The target is a MarR-family DNA-binding transcriptional regulator from Tsukamurella.

Target sequence: MARGQSTATDSLAIVDPGPDARIHLLARRVGVLVADLLLDEVHQYDPRLRTGHMRVLALIESSPVRIVDVAAQLGTTKQTVAPTVDELVSWGFVARAVDENDRRARILTLTPAGEELTEAMLGRSIALDEEWGRLLGADVEVCRSALWRIIESQRAPRDREVS

Starting minibinder sequence: MTTEEKLEKIERKSQILILALTTFGGADSAAAQAAYIQSALQMHLDDVQREYPDDPELMRRLRAVVDRQTGQ

Here is the predicted structure of the unmutated complex.
Amino acid sequence: MARGQSTATDSLAIVDPGPDARIHLLARRVGVLVADLLLDEVHQYDPRLRTGHMRVLALIESSPVRIVDVAAQLGTTKQTVAPTVDELVSWGFVARAVDENDRRARILTLTPAGEELTEAMLGRSIALDEEWGRLLGADVEVCRSALWRIIESQRAPRDREVS
Amino acid sequence: MTTEEKLEKIERKSQILILALTTFGGADSAAAQAAYIQSALQMHLDDVQREYPDDPELMRRLRAVVDRQTGQ
Repeated sequence: MARGQSTATDSLAIVDPGPDARIHLLARRVGVLVADLLLDEVHQYDPRLRTGHMRVLALIESSPVRIVDVAAQLGTTKQTVAPTVDELVSWGFVARAVDENDRRARILTLTPAGEELTEAMLGRSIALDEEWGRLLGADVEVCRSALWRIIESQRAPRDREVS
Repeated sequence: MTTEEKLEKIERKSQILILALTTFGGADSAAAQAAYIQSALQMHLDDVQREYPDDPELMRRLRAVVDRQTGQ
């Protein structure tokens, strides 16, 4: 009879990267952590919010746009993004207006509640960076430099010149 | 509004855009994600220039902020 077989919980613990894990596994885990922490913040406002909603809100806030523009910016179709926009309108985070130059087109804008939500997300991000600055002390600048050097080493020369 | 007040408000919008598309992106690759972010930032900058066409200092400062956040 086999004894000491690991449980499903033990298997999940094994998949988390440890302190000697490859750098890219640690970097990905930190990225997932940030996404979770930002979603936790926005869920204080509305627990129905998902990552797709937050992308759409940010695009609308940066520029008053039509839904086809949002779809293009996300590399998808109007049909795919419309349900997300409809939810955000229904929940009171986005407003529609008729485009004066094309009555069949709608311009999307954030409501005050939508602006408060995106500001809260940004505020959480800034606070997190400050907390990690205190945790890491002088290591912050070493970490920032190392991560950027890796990213820069993989950029095509044309992208560096253009951006 | 003063250039500084405009910049503060608009800078926060660009920060929110970069944060959301970087953190919650659904792109198939890093190159696709970078292209989405760059396209969205360019549209945002174009809108700012249209709204404040007579304030080139605002555009210069905003581009500098965006460049720092994207490592340009």

All structures and binding effects described here come from computational prediction, and none has been measured.

Trial 1 puts leucine in place of Lys13 in the binder's first helix, and the variant ranks lower than the starting design, which remains the reference. The lysine lies against the target's Glu61, whereas the variant cannot be placed reliably on the target. A positive side chain probably suits this acidic neighbor better than a nonpolar one.

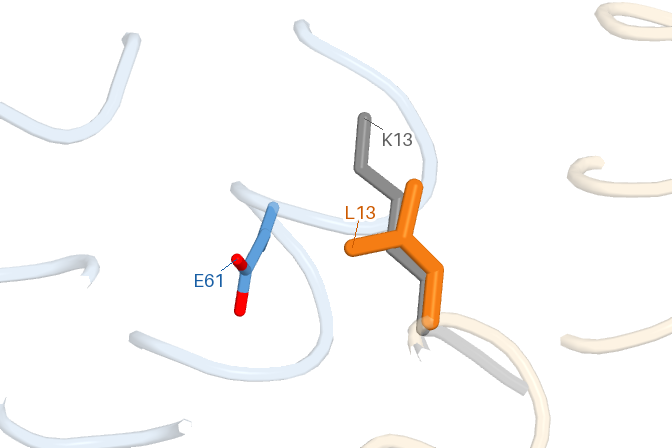
Leucine in place of Lys13 beside target Glu61, with the old side chain gray, the new one orange and the target residue blue. Throughout, dashed lines are the polar contacts of just the one model drawn; the text follows the consensus of the predictions, so the two can differ.

In trial 2, leucine in place of Ala40 is predicted to diminish binding greatly. This second-helix alanine makes a backbone hydrogen bond with target Gln73, and with leucine the model finds no dependable binding mode. So close an approach may leave little room for a larger side chain.

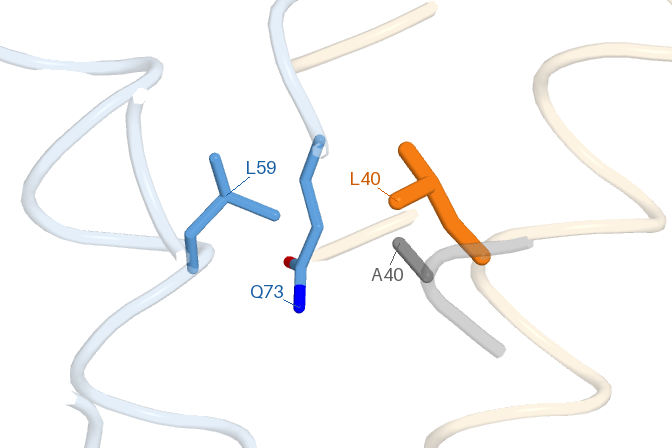
Leucine in place of Ala40, with target Leu59 and Gln73.

Trial 3 combines asparagine in place of Phe24 with proline in place of Gly71 and ranks far lower. The binder's Phe24 nestles among target Ala35, Leu38, Leu39, Thr51, Met54 and Arg55, while its Gly71 only grazes target Trp148 and Arg155. The variant's placement is uncertain. Losing an aromatic ring from a largely hydrophobic pocket is the likelier cause, although the mutations are not tested separately.

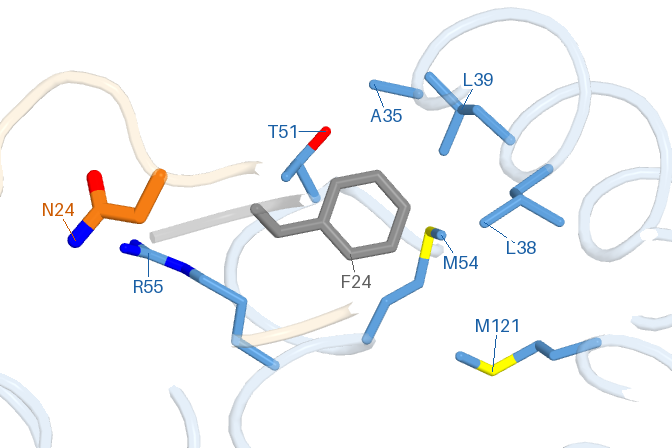
Asparagine in place of Phe24 among target Ala35, Leu38, Leu39, Thr51, Met54, Arg55 and Met121.

Arginine in place of Gln72, in trial 4, is predicted to be harmless but brings no gain and is not kept. The binder's terminal residue merely trades a glancing contact with target Ser163 for one with Arg158.

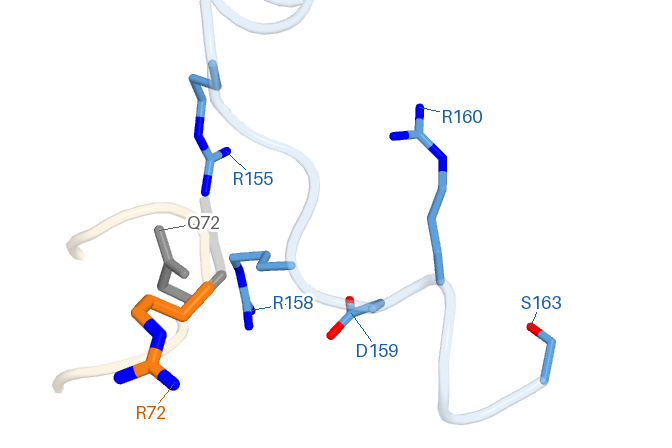
Arginine in place of Gln72, with target Arg155, Arg158, Asp159, Arg160 and Ser163.

Trial 5 introduces leucine in place of Tyr36 and histidine in place of Asp47, a pair expected to enhance affinity greatly. Both sit on the second helix. The tyrosine rests on target Leu74 and Gly75, and leucine retains the Leu74 contact. The aspartate hydrogen-bonds to target Ser63, whereas histidine lies against Ser63 and Pro64. Binder Ile16 also gains contact with target Glu61. The histidine ring may fit well beside the proline, but neither mutation can be credited alone. Both are carried forward in the new reference.

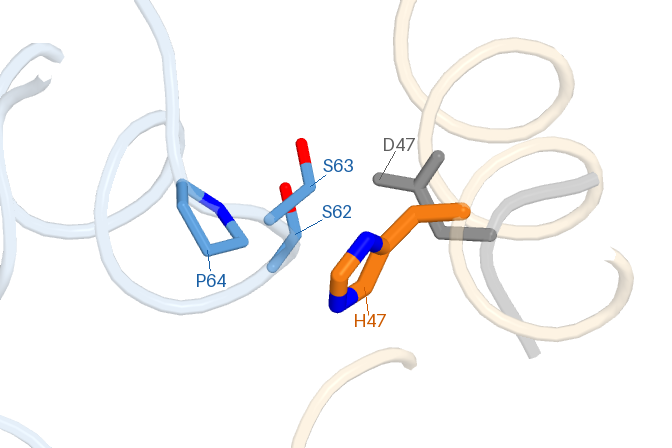
Histidine in place of Asp47, with target Ser62, Ser63 and Pro64.

With arginine in place of Leu19 and tyrosine in place of Leu21, in trial 6, the modelled interaction gets much weaker. In the reference, Leu19 fits against target Leu38, Met121, Leu122 and Ser125, and Leu21 meets target Leu59. No reliable complex emerges for the variant. A charge in the mostly nonpolar site around position 19 is plausibly costly, though the bulkier tyrosine may contribute.

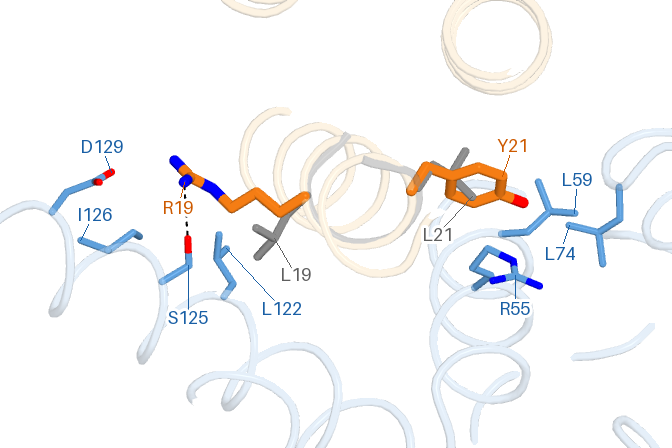
Arginine in place of Leu19 and tyrosine in place of Leu21, with target residues including Arg55, Leu59, Leu122 and Ser125.

Trial 7, asparagine in place of Gly25, is predicted to be harmful. Either residue only brushes target Arg55 from the loop after the first helix. Binder Thr23 gains contact with target Val34, and Phe24 with target Arg55 and Met121, while Ile16 loses target Glu61. These shifts do not readily explain the result; the loop may need glycine's backbone freedom.

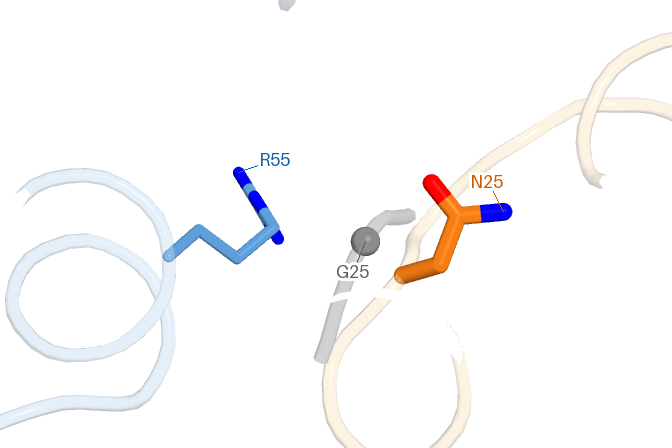
Asparagine in place of Gly25 beside target Arg55.

Trial 8 pairs methionine in place of Ile16 with glutamine in place of Ala40 and is expected to reduce affinity sharply. Position 16 keeps target Thr118 but exchanges Glu61 and Leu122 for Ala58 and Met121. The glutamine reaches target Leu59 and hydrogen-bonds to Ser62 and Gln73, while binder Met43 loses its contact with Gln73. The result fits the preference for a small residue at position 40 suggested by trial 2, but the methionine may share the blame.

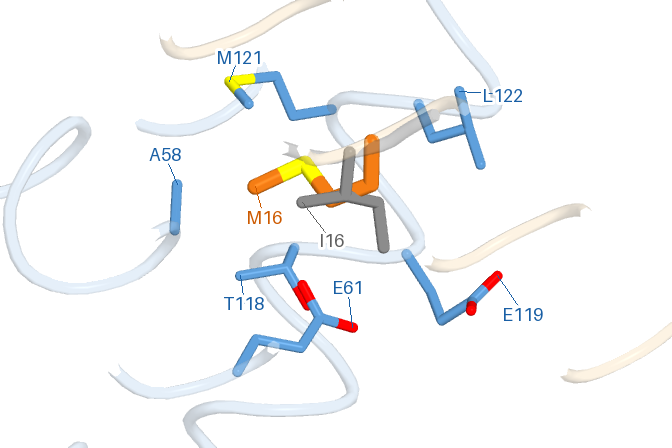
Methionine in place of Ile16, with target Ala58, Glu61, Thr118, Glu119, Met121 and Leu122.

In trial 9, isoleucine in place of Leu17 is predicted to boost binding. Leucine contacts target Ala58, Leu59 and Ser62, whereas isoleucine, which branches closer to the backbone, contacts Glu61 and Ser62. Binder Lys13 now forms a salt bridge with target Glu61, and binder Ala20 meets target Met121. Target Ser62 gains a backbone hydrogen bond with binder Ala40 and loses its bond to binder His44. The altered shape seems to reseat both helices, and this variant becomes the reference.

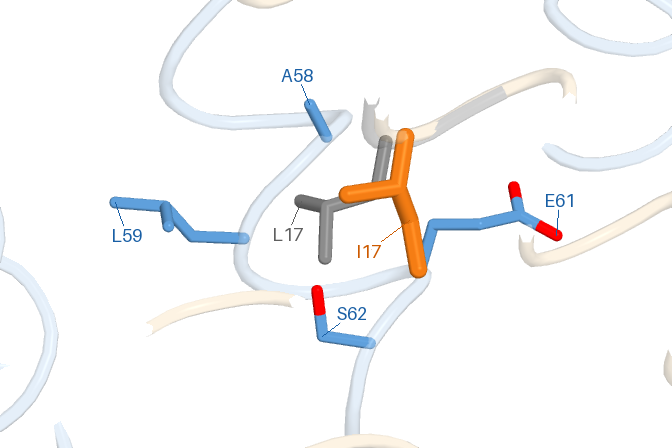
Isoleucine in place of Leu17, with target Ala58, Leu59, Glu61 and Ser62.

Lysine in place of Arg12 together with alanine in place of Leu21 ranks lower in trial 10. Lysine preserves the arginine's salt bridge to target Glu119 and its contact with Leu122. Alanine, however, scarcely reaches target Ala58, where leucine covers both Arg55 and Ala58. Lost packing at position 21 is the more apparent cost, though contacts elsewhere also shift and neither mutation is isolated.

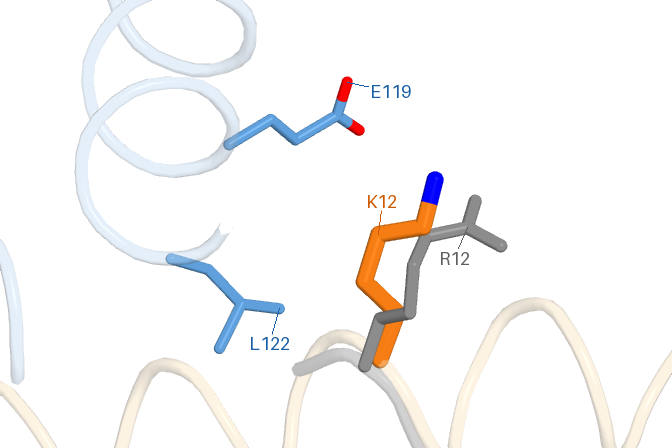
Lysine in place of Arg12, with target Glu119 and Leu122.

Trial 11 puts serine in place of Ala20 and leaves predicted binding essentially unchanged. Alanine rests against target Met121, while serine only skims Met54, Ala58 and Met121. A small hydroxyl group appears tolerable here, but the reference keeps alanine.

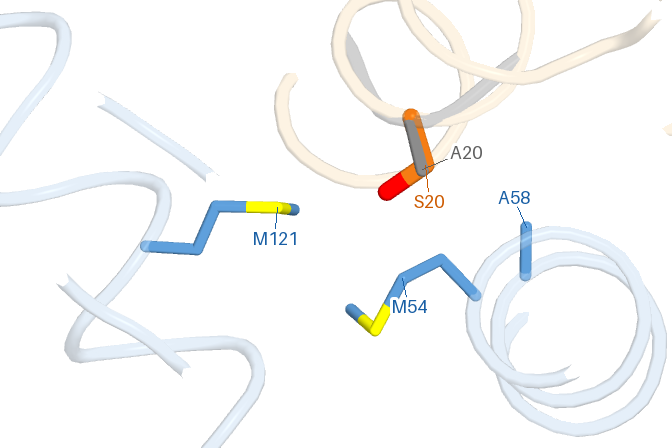
Serine in place of Ala20, with target Met54, Ala58 and Met121.

Trial 12 has threonine in place of Ile17 and aspartate in place of Gly71, and the modelled interaction gets weaker. Threonine shares isoleucine's branching but is smaller and polar, and its contacts with target Glu61 and Ser62 become marginal. Binder Met43 also loses target Ser62 and Ser63. Position 71 stays peripheral, which points to lost bulk at position 17 without excluding an effect of the aspartate.

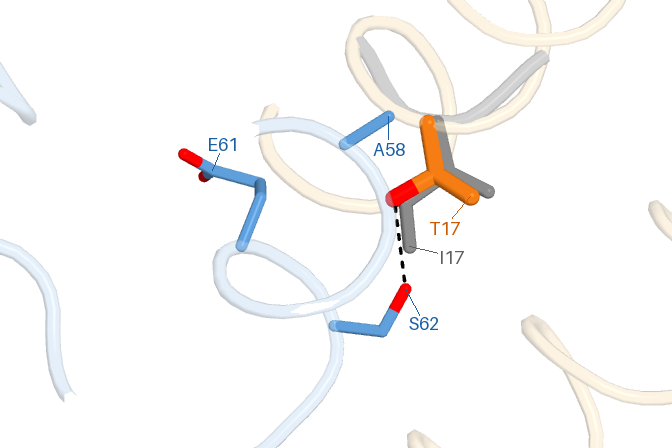
Threonine in place of Ile17, with target Ala58, Glu61 and Ser62.

Glycine in place of Ala20, in trial 13, ranks about level with the reference and is not adopted. Contact with target Met121 fades at this position, but among other shifts binder Phe24 picks up Met121 and Leu21 reaches target Leu59. Together with the serine result, this suggests that the alanine's methyl group contributes little.

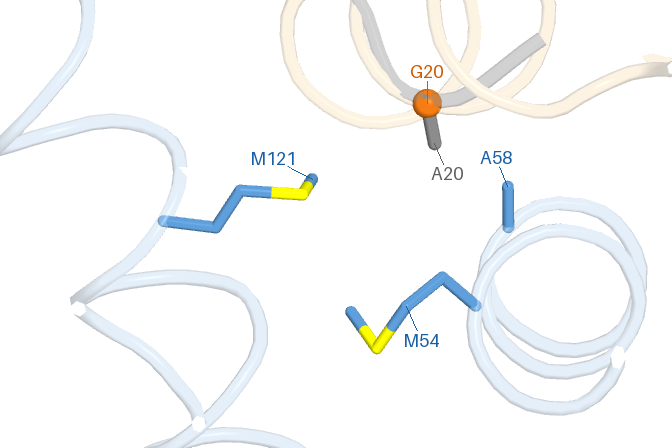
Glycine in place of Ala20, with target Met54, Ala58 and Met121.

In trial 14, arginine in place of Gly71 is expected to leave affinity about the same. The long side chain lies against target Trp148, which glycine hardly reaches. An added contact so near the binder's end may be too mobile to matter, and glycine stays.

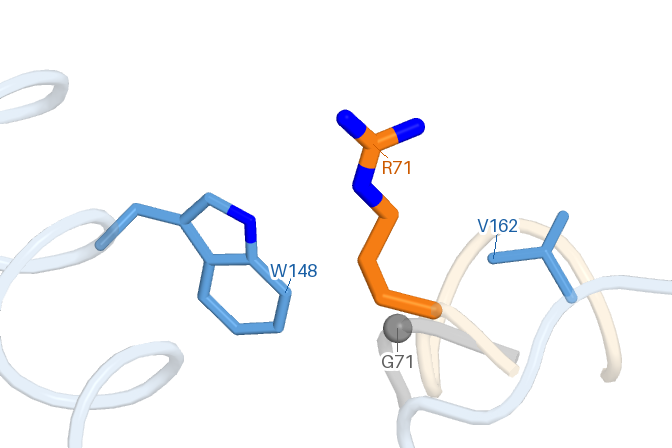
Arginine in place of Gly71, with target Trp148 and Val162.

Trial 15, alanine in place of Ile10, is predicted to be helpful and becomes the reference. Neither residue makes a lasting contact with the target, so the interface does not explain the gain. Alanine favors helices more than isoleucine does and might steady the first helix.

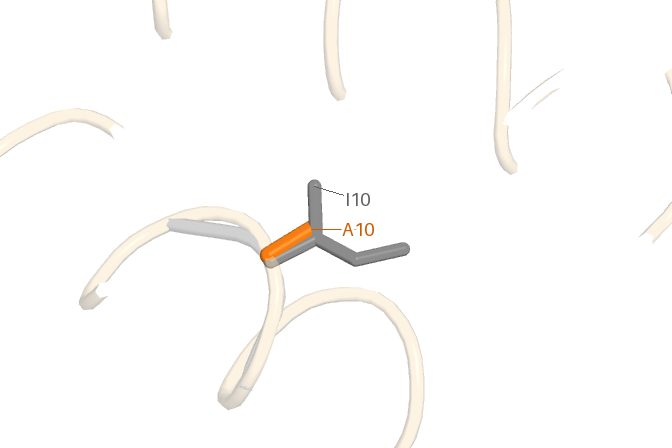
Alanine in place of Ile10, with no target residue near enough to be drawn.

Lysine in place of Thr23, in trial 16, is predicted to diminish binding severely. Threonine sits against target Ala35 and Leu38, and the lysine variant has no well-defined position on the target. A long, charged side chain is probably hard to accommodate on this nonpolar patch, which also holds binder Phe24.

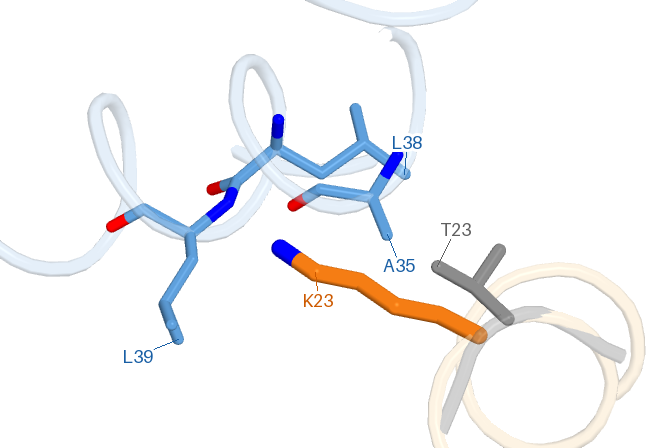
Lysine in place of Thr23, laid onto the earlier design's pose, with target Ala35, Leu38 and Leu39.

Trial 17 combines glycine in place of Lys13 with leucine in place of Ser39 and is expected to reduce affinity. Glycine gives up the salt bridge to target Glu61, and leucine touches target Gln73 without the serine's hydrogen bond. Either polar loss could matter, as could glycine's tendency to loosen a helix.

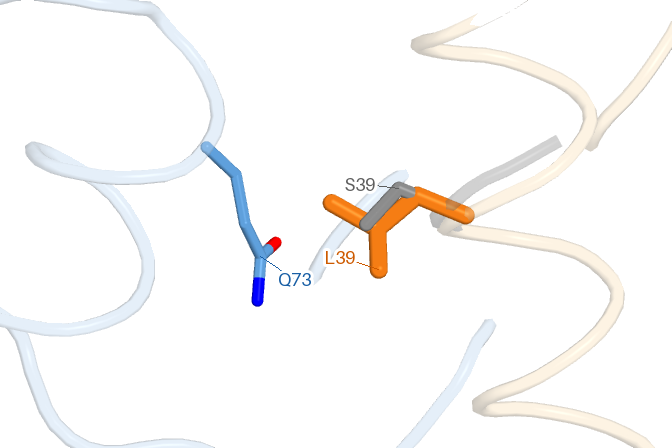
Leucine in place of Ser39 beside target Gln73.

With serine in place of Leu21, trial 18 ranks lower. Leucine spans target Arg55 and Ala58, while serine only grazes Ala58, and a new contact between that alanine and binder Ala20 evidently does not compensate. This single mutation supports the inference from trial 10 that position 21 benefits from a leucine-sized nonpolar side chain.

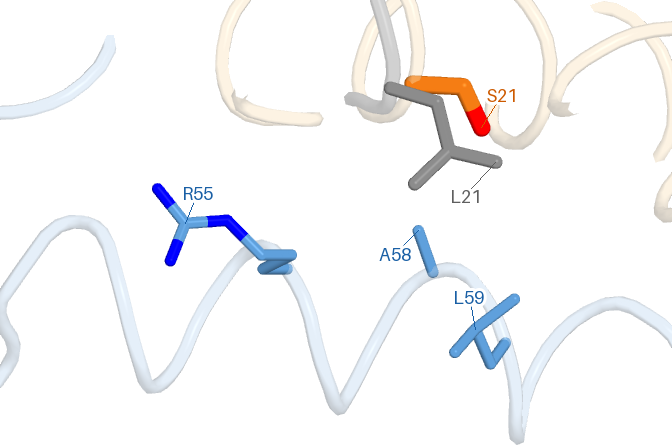
Serine in place of Leu21, with target Arg55, Ala58 and Leu59.

In trial 19, arginine in place of Met43 and phenylalanine in place of the binder's Val65 are together predicted to be neutral, and neither is kept. Methionine contacts target Ser62, Ser63 and Gln73, of which arginine retains only Gln73. Binder Ser39 and Ala40 lose their hydrogen bonds to the target, while Leu21 gains target Leu59. Position 65, on the third helix, has no persistent target contact either way. The contacts alone do not explain why the losses are tolerated.

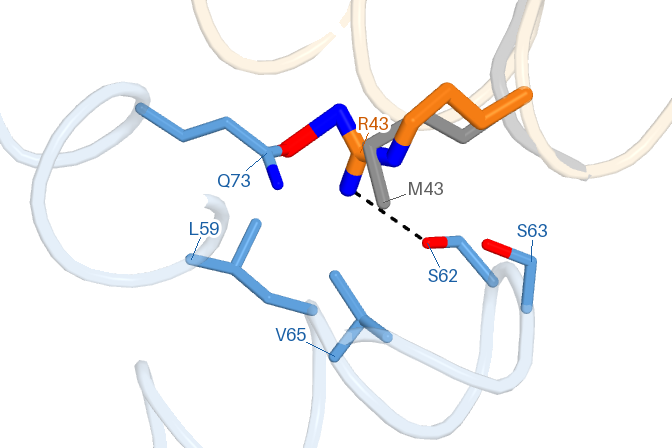
Arginine in place of Met43, with target Leu59, Ser62, Ser63, Val65 and Gln73.

The best design overall is the reference from trial 15, with alanine in place of Ile10, isoleucine in place of Leu17, leucine in place of Tyr36 and histidine in place of Asp47. It ranks far higher than the start, and its interface is predicted with confidence.

Final sequence: MTTEEKLEKAERKSQIIILALTTFGGADSAAAQAALIQSALQMHLDHVQREYPDDPELMRRLRAVVDRQTGQ

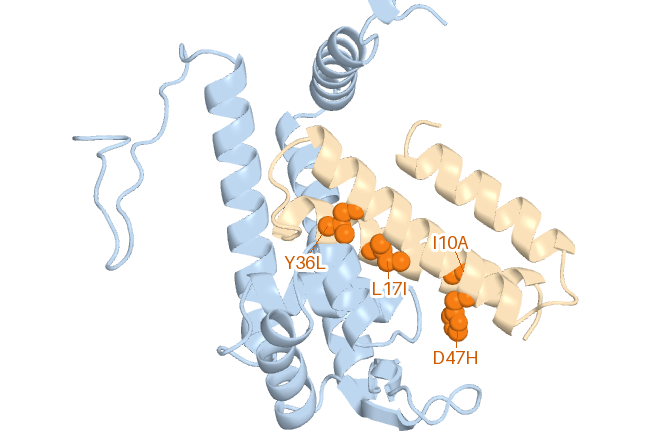
The final complex, with the target pale blue, the binder pale orange and the side chains that differ from the start as orange spheres.

The predictions favor a binder whose first helix lays nonpolar side chains along the target's helices: Phe24 in the pocket lined by target Ala35, Leu38, Leu39 and Met54, Ile16 and Leu19 around target Leu122, and Leu21 over target Arg55 and Ala58. Isoleucine is preferred to leucine at position 17, with uncharged threonine at 23 and glycine at 25. Positive residues at 12 and 13 pair with target Glu119 and Glu61. On the second helix, the favored arrangement has a small residue at 40, Ser39 bonded to target Gln73, and Leu36 combined with His47, the latter against target Ser63 and Pro64. Away from the interface, alanine is preferred to isoleucine at 10.

The predictions argue against placing charged or polar side chains in the hydrophobic patch, as with arginine at 19, lysine at 23 or asparagine at 24, although only the lysine is tested alone. They also disfavor enlarging residue 40, shrinking 17 or 21, and removing the charge at 13. Position 20 accepts other small residues, and arginine at 71 or 72 offers no expected gain.